The target was an acyl-CoA N-acyltransferase from Sordariomycetes.

Target sequence: MITDGLATAFQSKRLTFRALEDNEADRDFLFTQIENDPVSTALANPAMVVPRSSKSAQALVSELAKSTLAVIVCLTPEAAAPRDVPPQGTALPSMPAPPTPPPSTPTPTSALTPIGFMFLGWGGTPPDRAQHRCTELGLQLVAAFQGQGYGAEAVDWGVDWAFRFGGLHRVTIKTVGYNARAQHLYARLGFVEEGRSREAHWHDRKWYDVVSYGMLEGEWAKLRGLEE

Starting nanobody, numbered sequentially along the chain: EVQLLESGGGEVQPGGSLRLSCAASGFSISSVGISWYRQAPGKQREWVSVIDRGGTTYYAESVKGRFTISRDNAKNTLYLQMSSLRAEDTAVYYCTSLLSTRKRRPVLFEYWGQGTLVTVKP

The two are predicted to dock like this:
């Protein structure tokens, strides 16, 4: 049936992707664990490293709401169970655990553990350029959840969504030249480096390149074995 | 069945060279980005190098200038040319890839070889 597999369309193995809400909990999460973490900002965000006011979370939510897609990245309840978390950026386990029956009802959002946010098309695509069907993916994870393969899992889901449901032709992502972990991640996921903007990012008295990556729908389809 | 098989490890003196190979089967090495990792005794696995689908290469800072990643698409084989080897390069070396297999929905899988031991004598 056309509906087969749609019951889990907003999940990956360990993550659930839920809508960003303009409420106190999401604003507080973004304010305290994302916007005011200088380490994750320097790695994931072109923005200046500054202390953010408590009102900045409303501005962030407003811009994210305009995006083609904006989600809070959450651990599933199963993945949130206590365990040691390795500090290195390893990919997903090679084989999944024994199958669990799909839930008959969605997990309530209040039971989910937020670990970051992801967007496609920050601030929306201008209508006079919609014909290009191209958008940029952005992701920022809370520092405690980095280096555990969640970034790979989230980006893979976001790209899958972009090509299966977003109707996009091309997805791009950028990182700073000092972020070797992100460069390695995007290469592993099948992105191709498309260019470098020389000395486009200044941090702590030094200039760094901004590295741009892209993936086309046809390349993604081949990677997934979805040949036409 | 996806398989990755490393070879070429051994003992070498400091300053020496080795070439590691990773024979891939069950998928085309030209269709994905492929990485080398290593694990020294008592330490966590660490990333060494990756080559992307377009042929662009990336290296961890500790090996930059000494190691060269490459691949031969006709042989479906990934290589790591190691030179100027040091005692701290002693580790089991793994090749690894991320593949999304086709099922009712795509599932991202991480595949690892069994590893090949490199020992740089003190």
């Amino acid at each position: 049936m056309i509906t087969d597999g749609l019951a889990t369309a907003f999940q990956s193995k360990r993550l659930t992707f839920r809508a960003l809400e303009d409420n106190e909990a999401d604003r507080d999460f973004l304010f305290t664990q994302i916007e005011n973490d200088p380490v994750s900002t320097a790695l994931a965000n072109p923005a200046m490293v500054v202390p953010r006011s408590s009102k900045s979370a409303q501005a962030l939510v407003s811009e994210l709401a305009k995006s083609t897609l904006a989600v809070i990245v959450c651990l599933t309840p199963e993945a949130a169970a206590p365990r040691d978390v390795p500090p290195q950026g390893t990919a997903l386990p090679s084989m999944p655990a024994p199958p669990t029956p799909p839930p008959s009802t969605p997990t309530p959002t209040s039971a989910l553990t937020p670990i970051g946010f992801m967007f496609l098309g920050w601030g929306g695509t201008p209508p006079d350029r919609a014909q290009h069907r191209c958008t940029e993916l952005g992701l920022q994870l809370v520092a405690a959840f980095q280096g555990q393969g969640y970034g790979a899992e989230a980006v893979d889901w976001g790209v899958d969504w972009a090509f299966r449901f977003g109707g996009l032709h091309r997805v791009t992502i950028k990182t700073v030249g000092y972020n070797a972990r992100a460069q390695h991640l995007y290469a592993r996921l099948g992105f191709v480096e498309e260019g470098r903007s020389r000395e486009a990012h200044w941090h702590d008295r030094k200039w760094y390149d901004v590295v741009s990556y892209g993936m086309l729908e046809g390349e993604w389809a081949k990677l997934r074995g979805l040949e036409e | 069945e996806v398989q990755l098989l490393e070879s070429g490890g051994g003992e070498v003196q400091p300053g020496g060279s080795l070439r590691l190979s990773c024979a891939a089967s069950g998928f085309s090495i030209s269709s994905v980005g492929i990485s080398w990792y290593r694990q020294a005794p008592g330490k966590q696995r660490e990333w060494v190098s990756v080559i992307d689908r377009g042929g662009t290469t990336y290296y961890a800072e500790s090996v930059k200038g000494r190691f060269t990643i490459s691949r031969d698409n006709a042989k479906n084989t990934l290589y790591l040319q190691m030179s100027s080897l040091r005692a701290e390069d002693t580790a089991v070396y793994y090749c690894t890839s991320l593949l999304s297999t086709r099922k009712r929905r795509p599932v991202l899988f991480e595949y690892w070889g069994q590893g090949t031991l490199v020992t740089v004598k003190p």

All structures and binding effects described here were predicted by computation, and none was measured experimentally.

## Design 1: positions 53 and 108

The swaps p.Arg53Tyr + p.Leu108Met gave a large predicted loss against the starting nanobody, the first parent. In the binder, Arg53 of CDR2 had formed a salt bridge with target Glu219, while Leu108 of CDR3 lay against target Ala152, Asp156 and Leu189. The variant could not be placed reliably, and neither swap could be blamed alone.

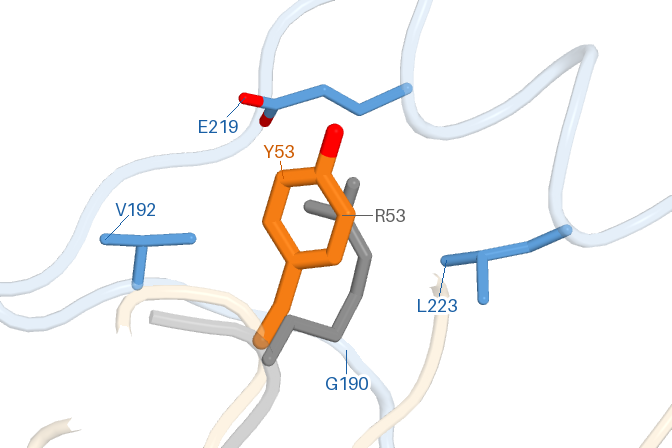
The p.Arg53Tyr swap, with the old side chain in gray, the new one in orange, and target Gly190, Val192, Glu219 and Leu223 in blue. Only one of the repeated predictions is pictured each time, with dashes for its possible hydrogen bonds; the text goes by what most predictions agree on, which may be fewer bonds.

## Design 2: positions 97 and 102

With p.Ser97Arg + p.Arg102His, the nanobody was far less likely to bind, by the model. Its Ser97 had only grazed target Arg188, and its Arg102 had hydrogen-bonded to the backbone of target Gly225. A second arginine beside Arg188 might have been repelled, but no dependable complex emerged to support this.

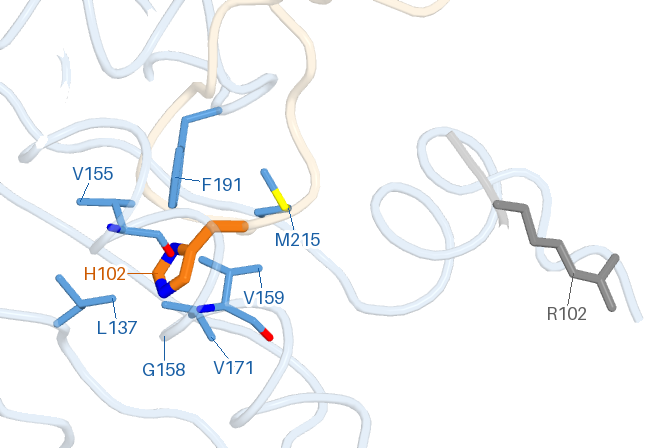
The p.Arg102His swap, overlaid on the parent's pose, with target residues including Val155, Val159 and Phe191.

## Design 3: position 110

A predicted loss followed p.Glu110Thr. The binder's glutamate had formed a salt bridge with target Arg188 and rested against target Leu92, whereas threonine scarcely reached the arginine. Arg188 also exchanged its hydrogen bond with binder Thr96 for one with Tyr37, which apparently did not compensate for the missing charge pair.

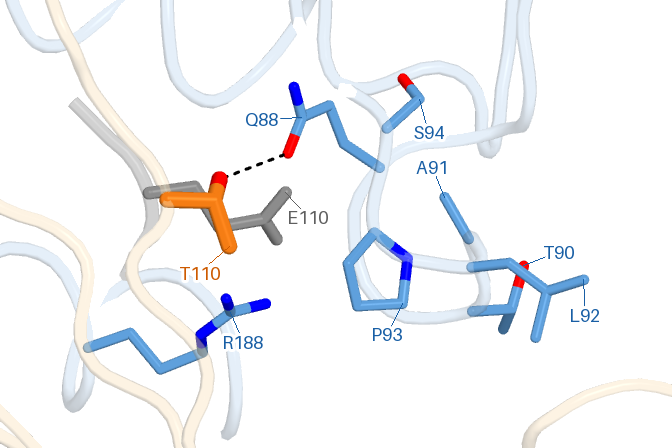
The p.Glu110Thr swap, with target residues including Leu92 and Arg188.

## Design 4: positions 35 and 98

Combining p.Ser35Arg + p.Leu98Pro produced a large predicted loss. Binder Ser35 had hydrogen-bonded to target His184, and binder Leu98 had leaned on target Arg188 and Leu189. The new arrangement was uncertain. Arginine may have crowded an already basic patch, or proline may have distorted CDR3.

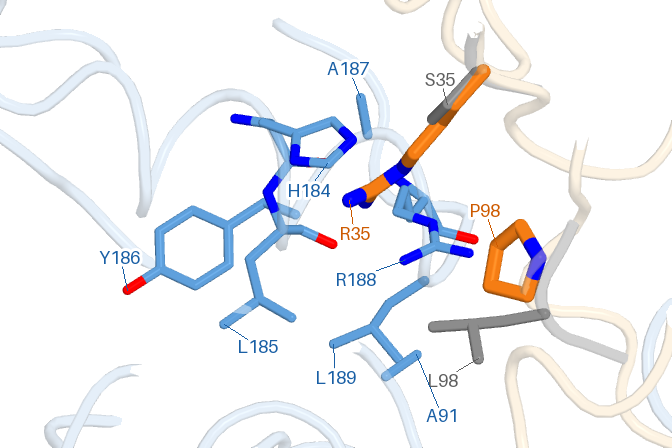
The p.Ser35Arg + p.Leu98Pro swaps, overlaid on the parent's pose, with target residues including His184, Arg188 and Leu189.

## Design 5: positions 106 and 108

By the model, p.Pro106Asp + p.Leu108Phe made binding much less likely. Binder Pro106 had sat against target Asp160, so aspartate could have brought like charges together, while phenylalanine needed more room than leucine. Without a trustworthy placement, both explanations remained conjecture.

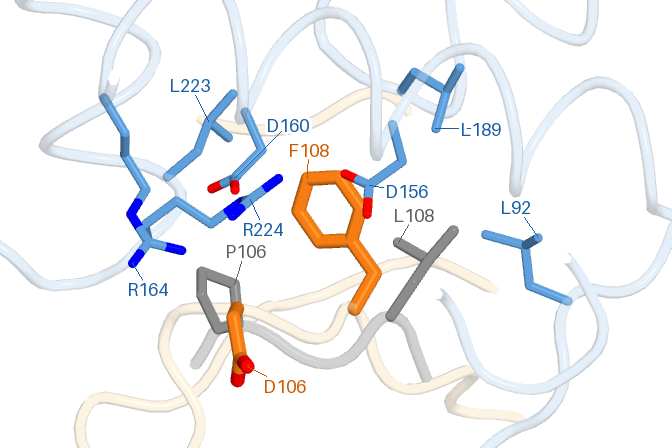
The p.Pro106Asp + p.Leu108Phe swaps, with target residues including Asp156, Asp160 and Leu189.

## Design 6: positions 53 and 102

Predicted binding was essentially unchanged by p.Arg53Lys + p.Arg102Asn, and the parent was retained. Binder Lys53 preserved the salt bridge to target Glu219, while Asn102 merely brushed target Arg224. The nanobody shifted, losing the hydrogen bond from its Ser35 to target His184 but gaining one from Tyr37. Such exchanges may have offset one another.

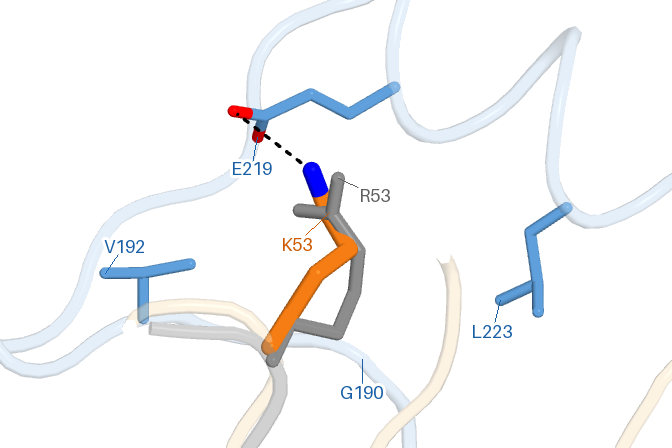
The p.Arg53Lys swap, with target Gly190, Val192, Glu219 and Leu223.

## Design 7: positions 58 and 110

The pair p.Tyr58Phe + p.Glu110Arg incurred a large predicted loss. Phenylalanine lacked the hydroxyl of binder Tyr58, which had hydrogen-bonded to target Glu193 and Tyr213, and Arg110 reversed the charge facing target Arg188. Either could have mattered, although the variant's contacts could not be established.

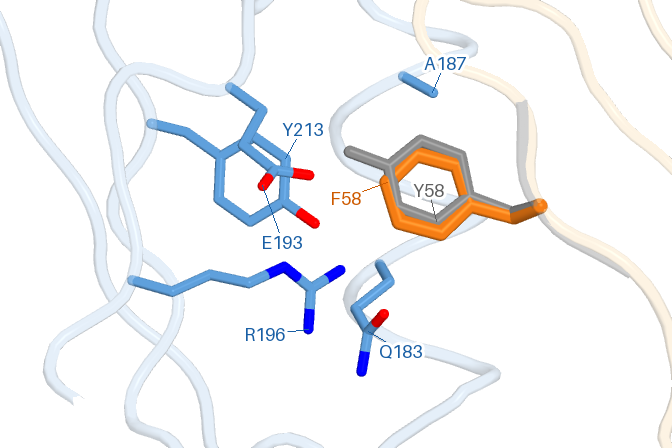
The p.Tyr58Phe swap, overlaid on the parent's pose, with target residues including Gln183, Glu193 and Tyr213.

## Design 8: positions 31 and 35

The CDR1 swaps p.Ser31Ile + p.Ser35Asp yielded a predicted gain, and this design became the parent. Binder Ile31 made a hydrophobic contact with target Leu223, which serine had hardly reached. Asp35 kept the hydrogen bond to target His184 and added a salt bridge with Arg188. Elsewhere, binder Arg53 traded its salt bridge with target Glu219 for a hydrogen bond to that residue's backbone. The two swaps' contributions could not be separated.

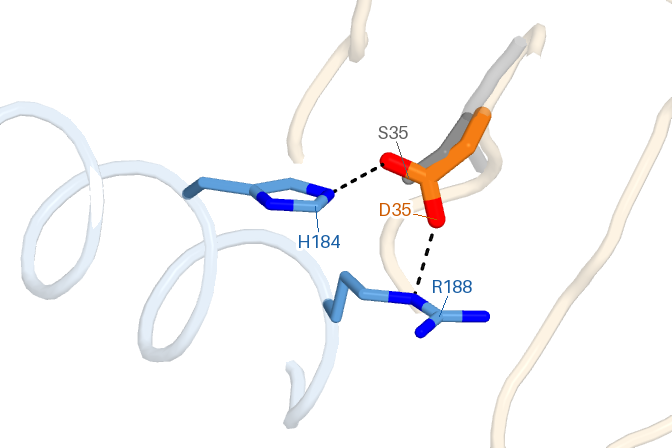
The p.Ser35Asp swap, with target His184 and Arg188.

## Design 9: position 104

The charge reversal p.Arg104Glu made little predicted difference and was not kept. The binder's arginine had skimmed target Asp4 and Gly5, and glutamate settled against Gly5. Charge seemed unimportant here, at least in this parent.

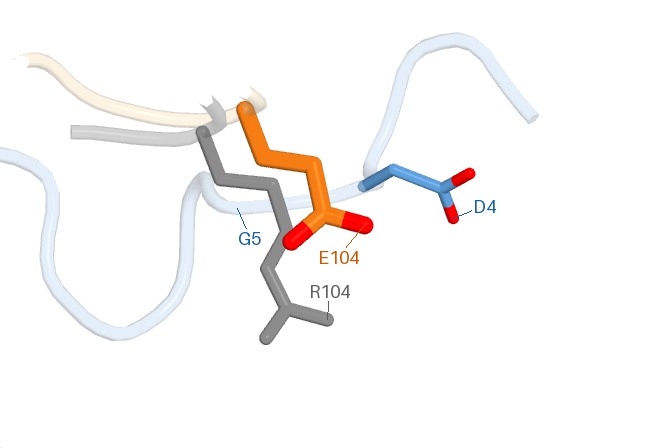
The p.Arg104Glu swap, with target Asp4 and Gly5.

## Design 10: position 96

The p.Thr96Gln design was less likely to bind, by the model. Both threonine and glutamine hydrogen-bonded to target Arg188. Binder Tyr37 gained a bond to that arginine but no longer rested against target His184. The longer side chain may have disturbed its neighbours, but the contacts did not clearly explain the loss.

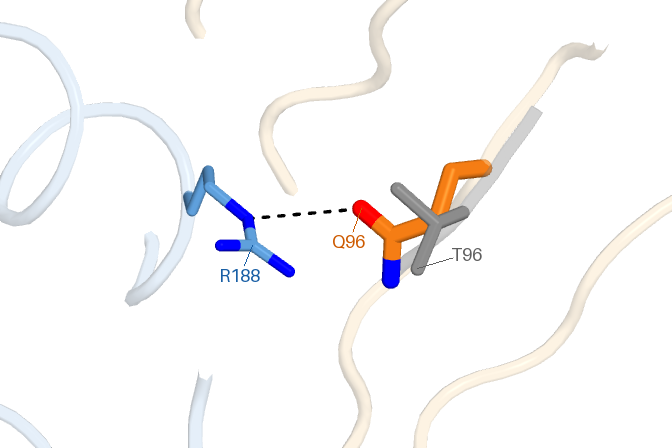
The p.Thr96Gln swap, with target Arg188.

## Design 11: positions 53 and 54

A large predicted loss accompanied p.Arg53Asn + p.Gly54Ile. Although binder Ile54 made closer contact with target Val192, the short Asn53 lost the bond to target Glu219 and only grazed the surface. Binder Asp52 also lost its hydrogen bond to the backbone of target Glu193, suggesting that CDR2 had loosened.

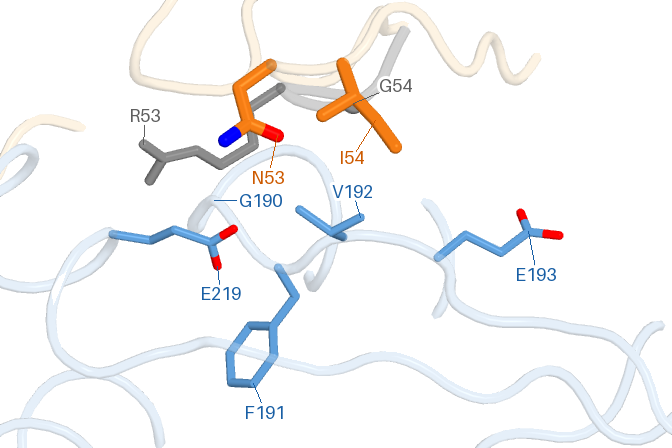
The p.Arg53Asn + p.Gly54Ile swaps, with target residues including Val192, Glu193 and Glu219.

## Design 12: position 102

The single swap p.Arg102Gly gave a predicted gain and was carried forward. The binder's arginine had lain along target Arg224, Gly225 and Leu226, bonding to the Gly225 backbone. Glycine instead used its own backbone to hydrogen-bond to Arg224. Added flexibility, or removal of a positive charge beside that arginine, may have outweighed the lost contacts.

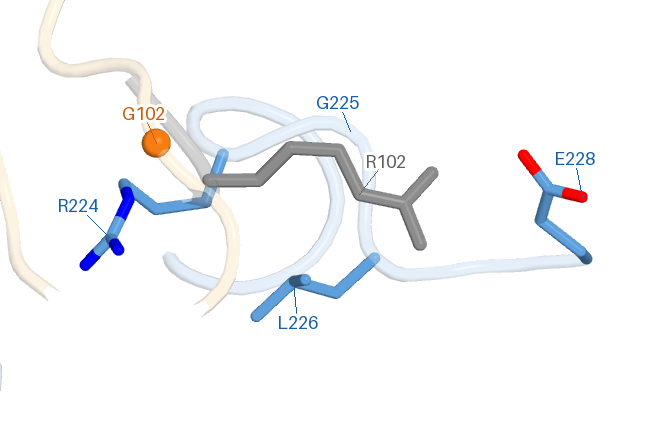
The p.Arg102Gly swap, with target Arg224, Gly225, Leu226 and Glu228.

## Design 13: position 108

On its own, p.Leu108Phe left the nanobody far less likely to bind, by the model. The ring still met target Asp156 and Leu189, but contacted Glu153 in place of Ala152. The site probably suited leucine's smaller, branched shape, and this swap may have been enough to account for design 5.

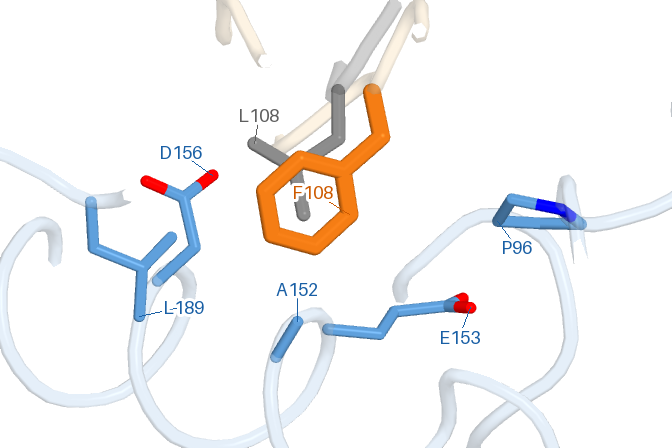
The p.Leu108Phe swap, with target Pro96, Ala152, Glu153, Asp156 and Leu189.

## Design 14: positions 53 and 54

For p.Arg53Asn + p.Gly54Asp, the predicted loss was large. The model found no convincing arrangement to replace the contacts of binder Arg53 with target Gly190, Val192 and Glu219. As in design 11, both the arginine and its neighbouring glycine were removed, so their roles remained entangled.

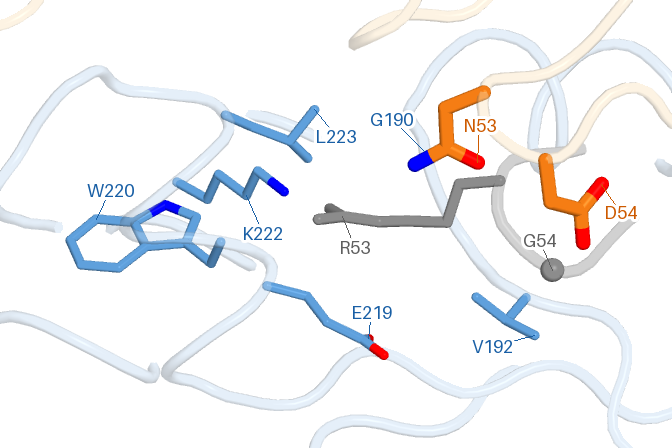
The p.Arg53Asn + p.Gly54Asp swaps, with target residues including Gly190, Val192 and Glu219.

## Design 15: positions 34 and 35

Together, p.Ile34Met + p.Asp35Ser brought a predicted gain, and both were kept. Binder residue 34 had no persistent target contact before or after. The restored Ser35 still hydrogen-bonded to target His184 but gave up the salt bridge with Arg188, while binder Leu98 regained contact with target Leu189. Methionine may have adjusted the nanobody's interior, though neither swap was tested alone.

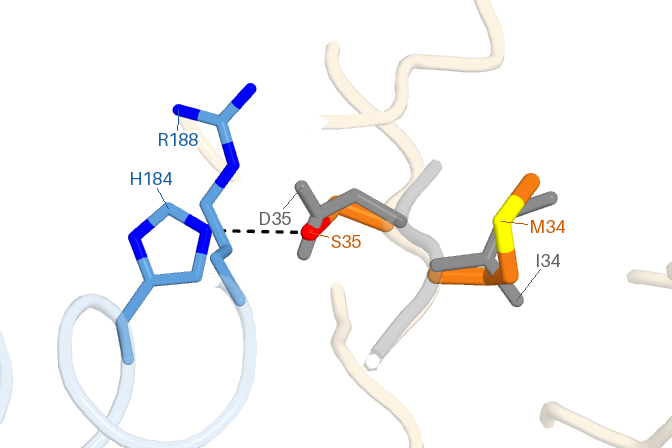
The p.Ile34Met + p.Asp35Ser swaps, with target His184 and Arg188.

## The resulting interface

Design 15 ranked highest and, by the model, was far more likely to bind than the starting nanobody, from which it differed by p.Ser31Ile + p.Ile34Met + p.Arg102Gly.

Final sequence: EVQLLESGGGEVQPGGSLRLSCAASGFSISIVGMSWYRQAPGKQREWVSVIDRGGTTYYAESVKGRFTISRDNAKNTLYLQMSSLRAEDTAVYYCTSLLSTGKRRPVLFEYWGQGTLVTVKP

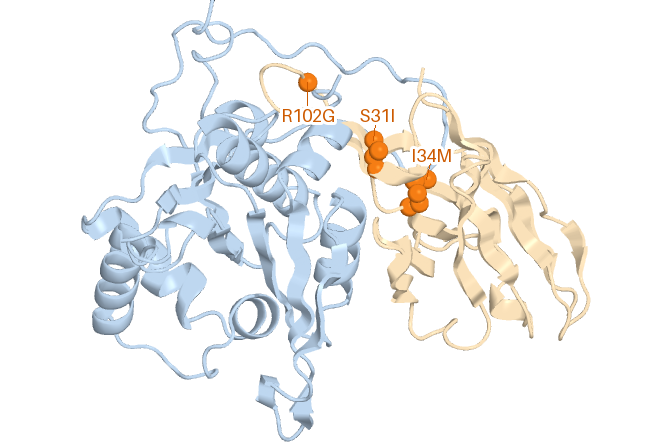
The final complex, with the target in pale blue, the binder in pale orange, and side chains differing from the start as orange spheres.

The predictions favored polar partners around target His184 and Arg188: binder Ser35, Thr96 and an acidic Glu110, with Tyr37 and Trp47 against the histidine. A further salt bridge from position 35 was dispensable. Hydrophobic contacts came from binder Leu98 and Leu108 at target Leu189, and from Ile31 at target Leu223. In CDR2, the favored designs kept a long, basic residue at 53, glycine at 54 and tyrosine at 58, although these preferences, like those for Ile31 and Met34, rested on paired swaps.

Single swaps gave the clearest guidance for the binder, favoring glycine over arginine at 102 and disfavoring glutamine at 96, phenylalanine at 108 and threonine at 110. More tentatively, the predictions argued against new arginines near target Arg188 and against proline at binder position 98.